Nanobody variants against Eggerthellaceae phosphoglycerate kinase

The target is phosphoglycerate kinase from Eggerthellaceae: MGLDMYLTKRSAAARDEQGEMVAYWRKANHIHGWFERNVAYGELENCELYPVSFEQLMSLGITCQLVKANPESAPVLLPRQEGFFFGSSEYNDDYFMDVDDTLEIIRQVCDALQDGDELFYHAWW

The starting nanobody, numbered sequentially rather than by an antibody scheme: QLQLVESGGGLVQAGGSMRLSCAASRNLNINVWGWHRQAPGKQRELVAKITGGRTDYTDSVKGRFTISRDNTKNTVYLQMNSLKVEDTAVYYCAAMSFYAVASYWGQGTQVTVSS

Here is the predicted structure of the unmutated complex.
């Protein structure tokens, strides 16, 4: 049991309430912390949806690219966030695997995003 | 407009059993159902979750609680066995629909386990 994280897209061309899950992470506490700081501005409530702009998602992508290119700067650029059941506080292989997964997610989401599409971040813990 | 209606809470002796139910007010594509609980003075915590056919439980209830769903009734259940005093809490049903781009909470039902 632990932190489950989602990114959901609502299509601008949707007839009613149409959305789809476009990203999933589990216990990637450094990515969750980024959303808390940069999208929720310091307070992220359990099970609540937070709008994410294209520019915010690109900023996460840039941060992940910098971490990948400068692994020793990870604690400064994309710190671990400790919390109940949030996973490891180590900057280990899993940390960087989540960084790589996030870069691929961003590439796929940005490639598919159309004008007027909306993105939402939410997490369950 | 979706509403979650919880039922089944109350007072039970330690070692006893109780079944909670939560029904969605209409047929929507609910992708994830969860049961959360909040004990006095504590943060609300996820207790059990069901996504498709996959279930997950917090360690303190594993082997004692079972989450299940009935697709024909748009209902999720929490079967609670071997109840302990520390299981005393308000239990909240939660649901998420990717299609509706929404999460929903029930109003909560009190479970009190007496020794």
């Amino acid at each position: 049991m632990g932190l489950d994280m989602y990114l959901t897209k609502r299509s601008a061309a949707a007839r009613d309430e149409q959305g789809e899950m476009v990203a999933y992470w589990r216990k990637a506490n450094h990515i969750h912390g980024w959303f808390e700081r940069n999208v929720a501005y310091g307070e992220l409530e359990n099970c609540e949806l937070y709008p994410v702009s294209f520019e915010q998602l690109m900023s996460l992508g840039i941060t992940c690219q910098l971490v990948k290119a400068n692994p020793e700067s990870a604690p400064v650029l994309l710190p671990r966030q400790e919390g109940f059941f949030f996973g490891s506080s180590e900057y280990n292989d899993d940390y960087f695997m989540d960084v790589d997964d996030t870069l691929e997610i961003i590439r796929q989401v940005c490639d598919a995003l159309q004008d007027g599409d909306e993105l939402f971040y939410h997490a369950w813990w | 407009q979706l509403q979650l209606v919880e039922s089944g809470g109350g007072l039970v002796q330690a070692g006893g059993s109780m079944r909670l139910s939560c029904a969605a007010s209409r047929n929507l594509n609910i992708n994830v159902w969860g049961w959360h609980r909040q004990a006095p003075g504590k943060q609300r915590e996820l207790v059990a979750k069901i996504t498709g056919g996959r279930t997950d439980y917090t360690d303190s209830v594993k082997g004692r609680f079972t989450i299940s769903r009935d697709n024909t009734k748009n209902t999720v259940y929490l079967q609670m066995n071997s109840l302990k005093v520390e299981d005393t809490a308000v239990y909240y049903c939660a649901a998420m629909s990717f299609y509706a781009v929404a999460s929903y909470w029930g109003q909560g039902t009190q479970v009190t386990v007496s020794s």

All structures here are computed, so every effect on binding is a prediction, not a measurement.

If I introduce D56F into the starting nanobody, does binding go down?

Prediction: Yes, it drops, and the start remains the running best. D56 in CDR2 rests against target M1. The mutant has no reliable pose, but a bulky ring may fit poorly in place of a small acid.

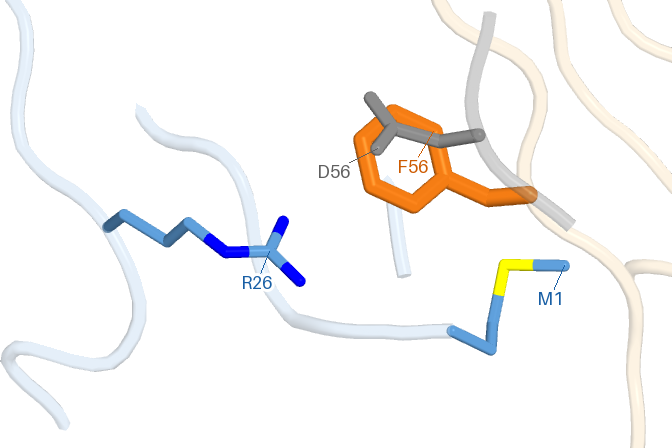
D56F near target M1 and R26, with the old side chain gray, the new one orange and target residues blue. Here and below, any dashes link polar atoms that lie close in one sampled model; the text goes by what most predictions agree on, which may be fewer bonds.

Is the K49N, A94M mutant a poorer binder than the running best?

Prediction: Yes, a poorer binder. K49 in CDR2 forms a salt bridge with target D4, despite lying near the positive target R26, and A94 in CDR3 touches target W124. The new contacts are uncertain; either lost charge pairing or crowding by methionine could be responsible.

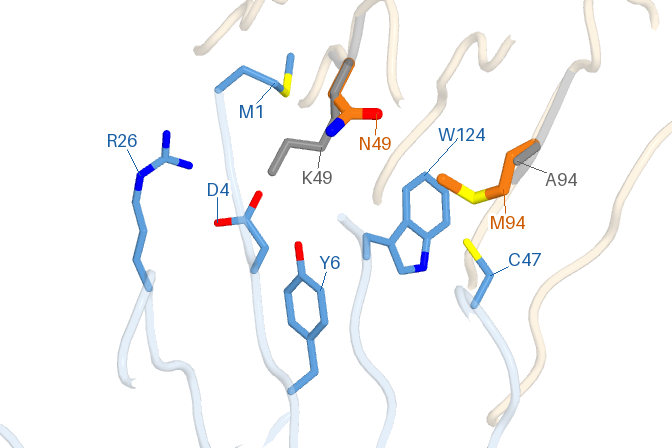
K49N and A94M laid onto the earlier pose, near target D4, R26 and W124.

Does Y99P improve binding, or is it a liability?

Prediction: It's a liability. Y99 in CDR3 lies against target Q18 and makes a backbone-to-backbone hydrogen bond with target G19. The mutant cannot be placed reliably. Proline lacks an amide hydrogen and restricts the loop, which may disrupt that pairing.

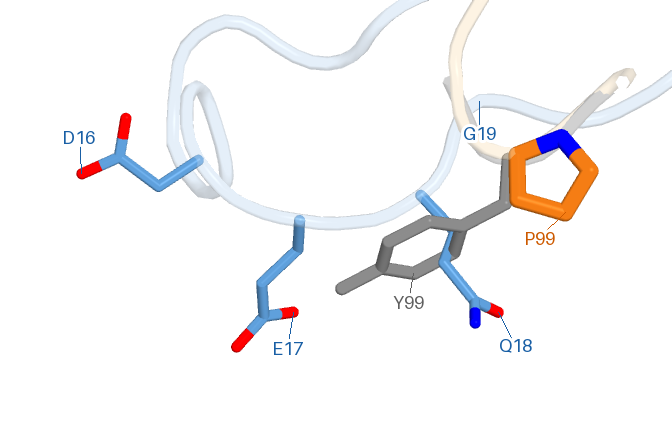
Y99P beside target Q18 and G19.

If I introduce V32Y, F98L and Y99H, does binding go down?

Prediction: Yes, it drops. V32 in CDR1 meets target W124, F98 in CDR3 meets target Y6 and M21, and Y99 meets target Q18 and G19. All these side chains change shape, and without a trustworthy pose no swap can be singled out.

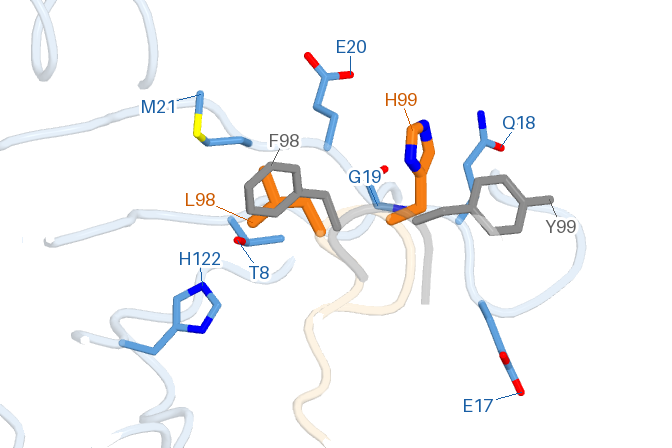
F98L and Y99H laid onto the earlier pose, near target Q18, G19 and M21.

Is the W33F, F98L mutant a poorer binder than the running best?

Prediction: Yes, a poorer binder. W33 in CDR1 only grazes target W124, while F98 covers target Y6 and M21. The mutant's placement is unresolved. Leucine may cover that patch less well, or the smaller ring at 33 may unsettle the nanobody.

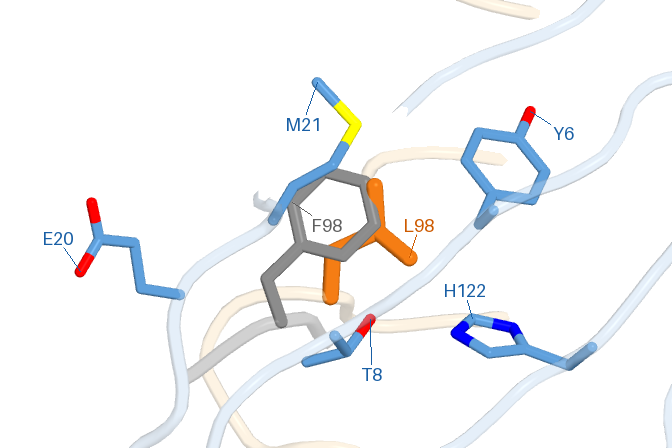
F98L near target Y6, M21 and H122.

Does G34S improve binding, or is it a liability?

Prediction: It's a liability. G34 in CDR1 just brushes target W124, and no dependable pose emerges with serine. So faint a contact explains little, though the site may need glycine's small size or backbone freedom.

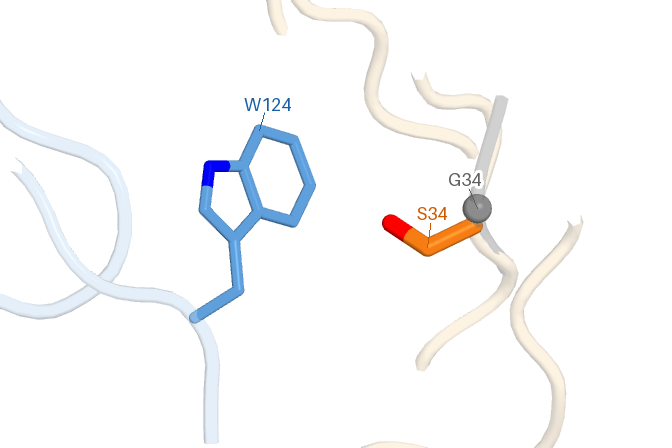
G34S beside target W124.

If I introduce Y57N and V101A, does binding go down?

Prediction: Yes, it drops. Y57 in CDR2 hardly reaches target M1, whereas V101 in CDR3 nestles among target T8, R10 and F120. Alanine may underfill that site, but the new contacts are unknown and Y57N could contribute.

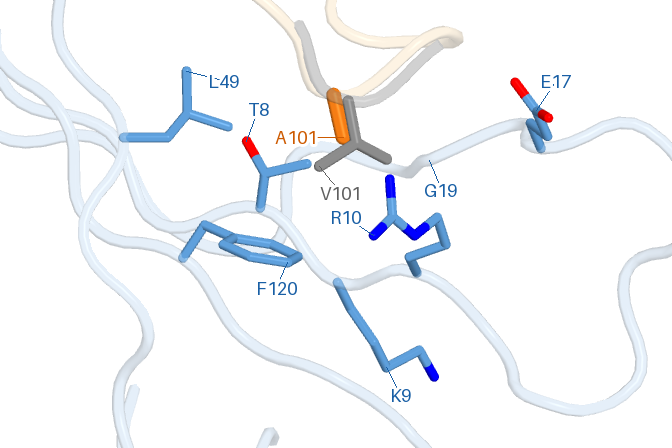
V101A among target T8, R10 and F120.

Is the V101E mutant a poorer binder than the running best?

Prediction: Yes, a poorer binder. Glutamate could in principle pair with target R10, but no convincing pose supports this. A charge probably suits the surface of target T8 and F120 less well than valine's methyl groups.

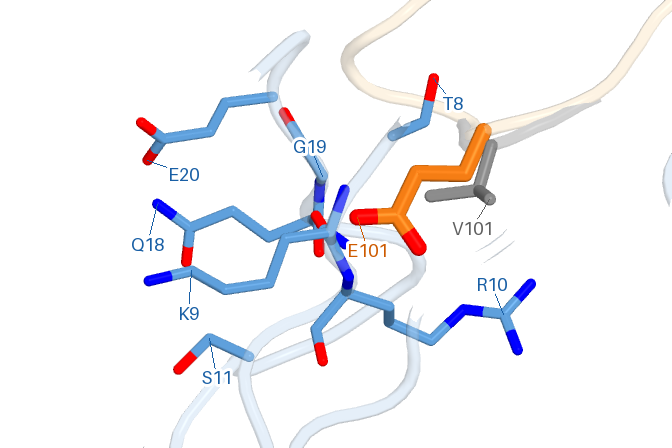
V101E laid onto the earlier pose, near target T8 and R10.

Does V101S improve binding, or is it a liability?

Prediction: It's a liability. Serine is smaller and more polar than valine, and its contacts are undetermined. Together with alanine and glutamate, it suggests that target T8, R10 and F120 prefer some nonpolar bulk.

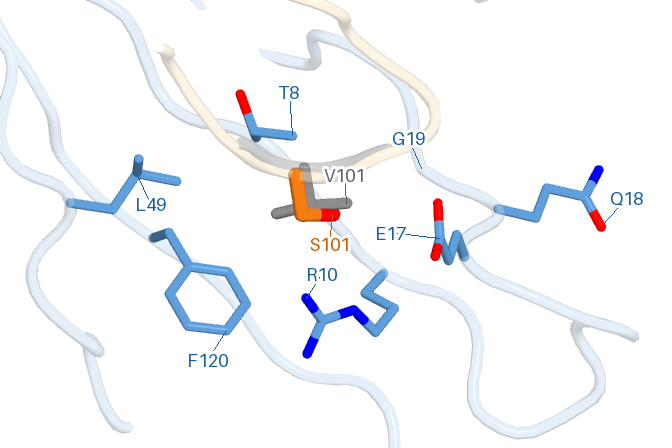
V101S laid onto the earlier pose, near target T8, R10 and F120.

If I introduce T58P, does binding go down?

Prediction: No, it holds about steady. At this CDR2 position, proline keeps threonine's contact with target M1 and adds target F85, while framework W105 gains a hydrogen bond to target E48. The additions bring no clear benefit, so the swap is not kept.

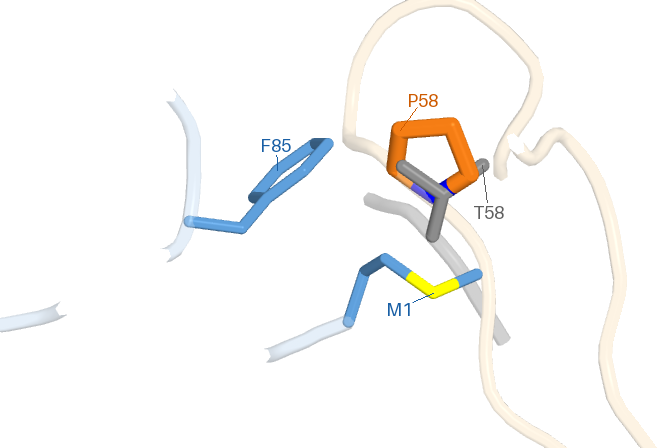
T58P beside target M1 and F85.

Is the G34N, S103R mutant a poorer binder than the running best?

Prediction: Yes, a poorer binder. S103 in CDR3 hydrogen-bonds to the backbone of target C47, and G34 lies by target W124. The mutant's pose is unclear, but both swaps add bulk where room may be scarce.

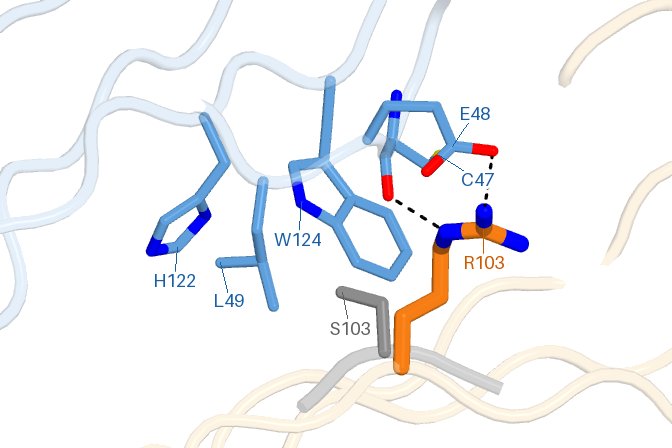
S103R near target C47, E48 and L49.

Does combining T58I, A102V and S103L improve binding, or is it a liability?

Prediction: It's a liability, so the start is still the running best. T58 touches target M1, and A102 in CDR3 skims target L49. Leucine cannot reproduce the S103 side-chain bond to target C47, a possible cause that cannot be isolated in this poorly placed mutant.

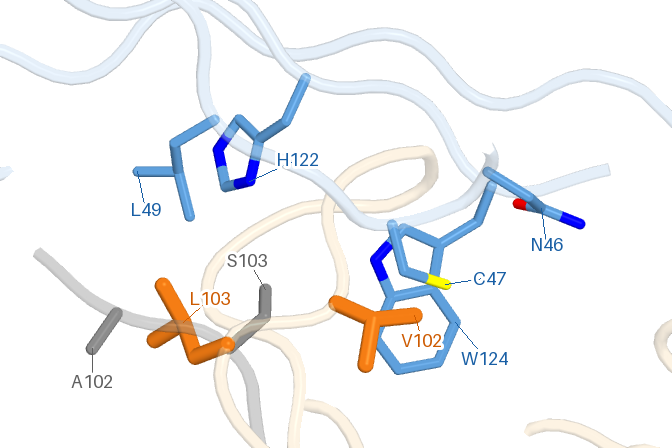
S103L and A102V laid onto the earlier pose, near target C47 and L49.

If I introduce T51Q, Y57V and A94V, does binding go down?

Prediction: No, it goes up sharply, and this mutant becomes the running best. T51 in CDR2 has no steady target contact, but the longer glutamine hydrogen-bonds to target Y6. V94 keeps alanine's contact with target W124 and adds target C47, while V57, like tyrosine, only grazes target M1.

Elsewhere, nanobody H36 gains a hydrogen bond to target N46, nanobody L46 and K49 settle against target W124, and nanobody M96 loses touch with target Y6. New hydrogen bonds and a closer fit around the tryptophan plausibly help, though no swap can take sole credit.

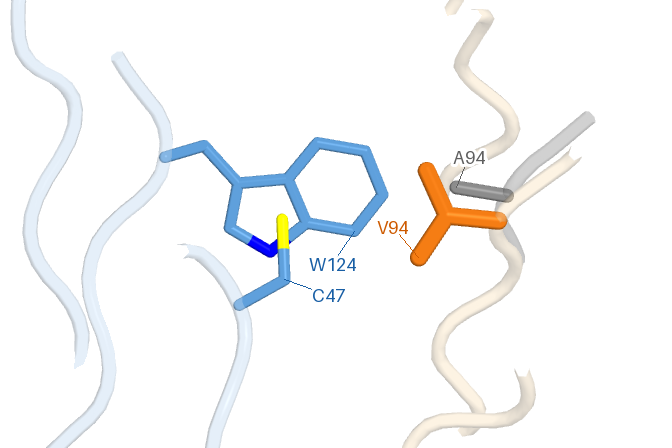
A94V beside target C47 and W124.

Is the M96I, Y99N, A100Y mutant a poorer binder than the running best?

Prediction: Yes, a far poorer binder, and it is set aside. In CDR3, M96 lies against target L49, H122 and W124. Y99 touches target E17 and Q18 and hydrogen-bonds to Q18 and G19, while A100 skims target R10 and E17. No credible pose remains, perhaps because branching at 96, ring loss at 99 and bulk at 100 together reshape the loop.

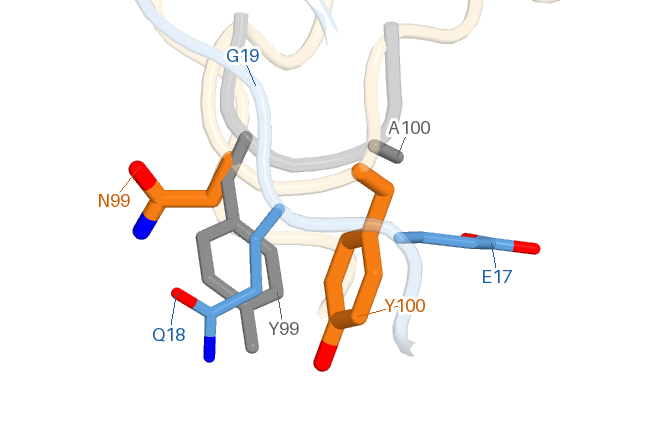
Y99N and A100Y laid onto the earlier pose, near target E17, Q18 and G19.

Does V32I improve binding, or is it a liability?

Prediction: It improves binding and joins the running best. Isoleucine retains valine's contact with target W124 and also reaches target Y6, so its extra carbon probably fills space between the rings. Nanobody F98 gains contact with target H122 too. The gain comes despite nanobody R54 approaching the like-charged target R26, and nanobody H36 and W105 losing their links to target N46 and C47, respectively.

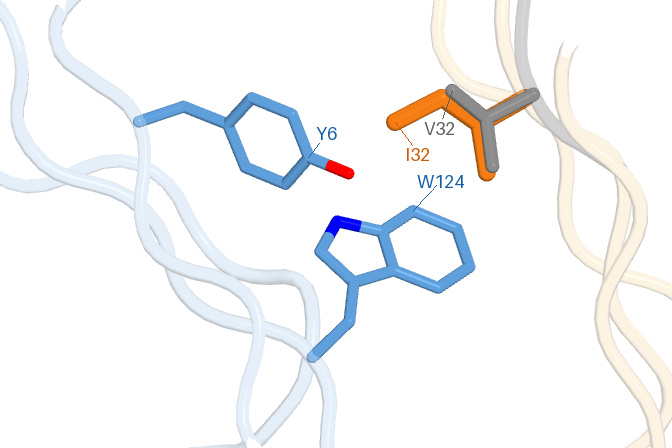
V32I beside target Y6 and W124.

If I introduce Q51M, F98H and A102N, does binding go down?

Prediction: Yes, it drops steeply, and the running best stands. M51 touches target Y6 and Y24 but lacks glutamine's hydrogen bond to Y6. H98 keeps target E20 and M21 but loses Y6 and H122, while N102, like alanine, scarcely meets target L49.

Nanobody K49 also shifts, trading its bond to target Y6 and its packing against W124 for bonds to the backbone of target G2 and W124, close to the positive target R26. A looser hold around target Y6 may explain the combined loss.

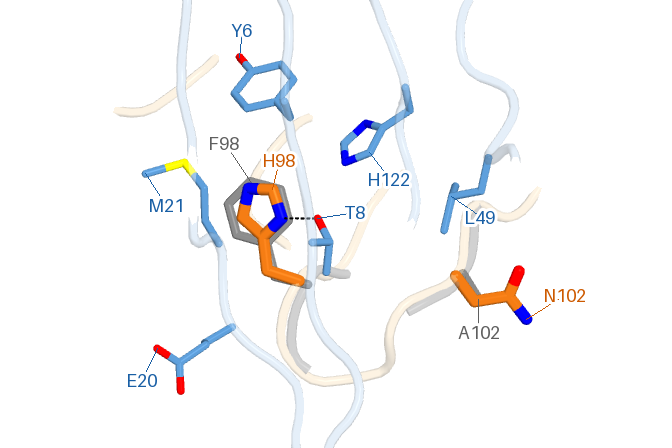
F98H and A102N near target Y6, M21, L49 and H122.

Does combining V94A and M96S improve binding, or is it a liability?

Prediction: It improves binding, and both swaps are kept. Position 94 touches target W124 with either side chain. S96 gives up methionine's packing against target L49 and H122, but stays against W124 and hydrogen-bonds to both H122 and W124, whose ring nitrogens may suit a small hydroxyl.

Nanobody H36 regains its bond to target N46 and meets W124, nanobody V101 reaches target L49, and nanobody R54 is no longer close to target R26. The smaller pair may let the surfaces settle together, though the individual effects are not separated.

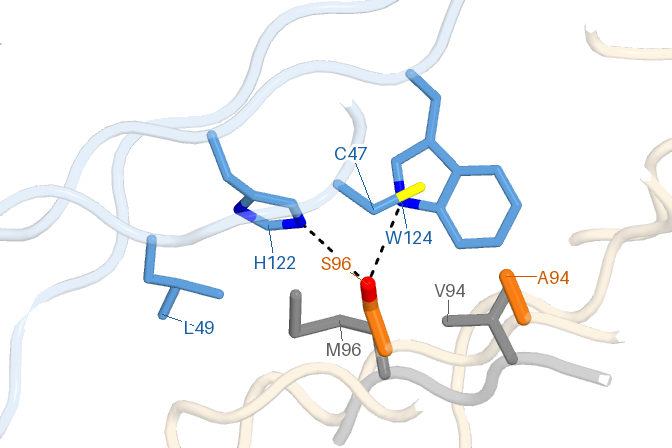
M96S and V94A near target L49, H122 and W124.

The best design overall carries V32I, T51Q, Y57V and M96S, with alanine back at 94, and is predicted to bind far better than the start: QLQLVESGGGLVQAGGSMRLSCAASRNLNINIWGWHRQAPGKQRELVAKIQGGRTDVTDSVKGRFTISRDNTKNTVYLQMNSLKVEDTAVYYCAASSFYAVASYWGQGTQVTVSS

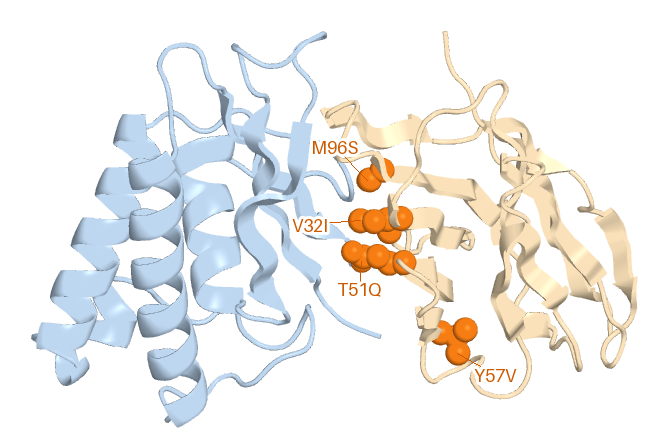
The final complex, with the target pale blue, the nanobody pale orange and side chains that differ from the start as orange spheres.

The predictions favor a binder that surrounds target W124 and Y6 with both nonpolar packing and hydrogen bonds. On the nanobody, that means aliphatic I32 touching both rings, H36, L46 and a compact residue at 94 around the tryptophan, and aromatic F98 and polar Q51 against the tyrosine. A small hydroxyl at 96, alongside A94, suits target H122 and W124. Of the retained swaps, only V32I is tested alone.

Around this center, the models favor positive K49 opposite target D4, D56 against target M1, Y99 pairing backbones with target G19, nonpolar V101 by target T8, R10 and F120, and S103 bonding to target C47. They disfavor phenylalanine at 56, proline at 99, serine at 34, and serine or glutamate at 101. On the weaker evidence of combined swaps, they also argue against removing the charge at 49, replacing F98 or enlarging S103.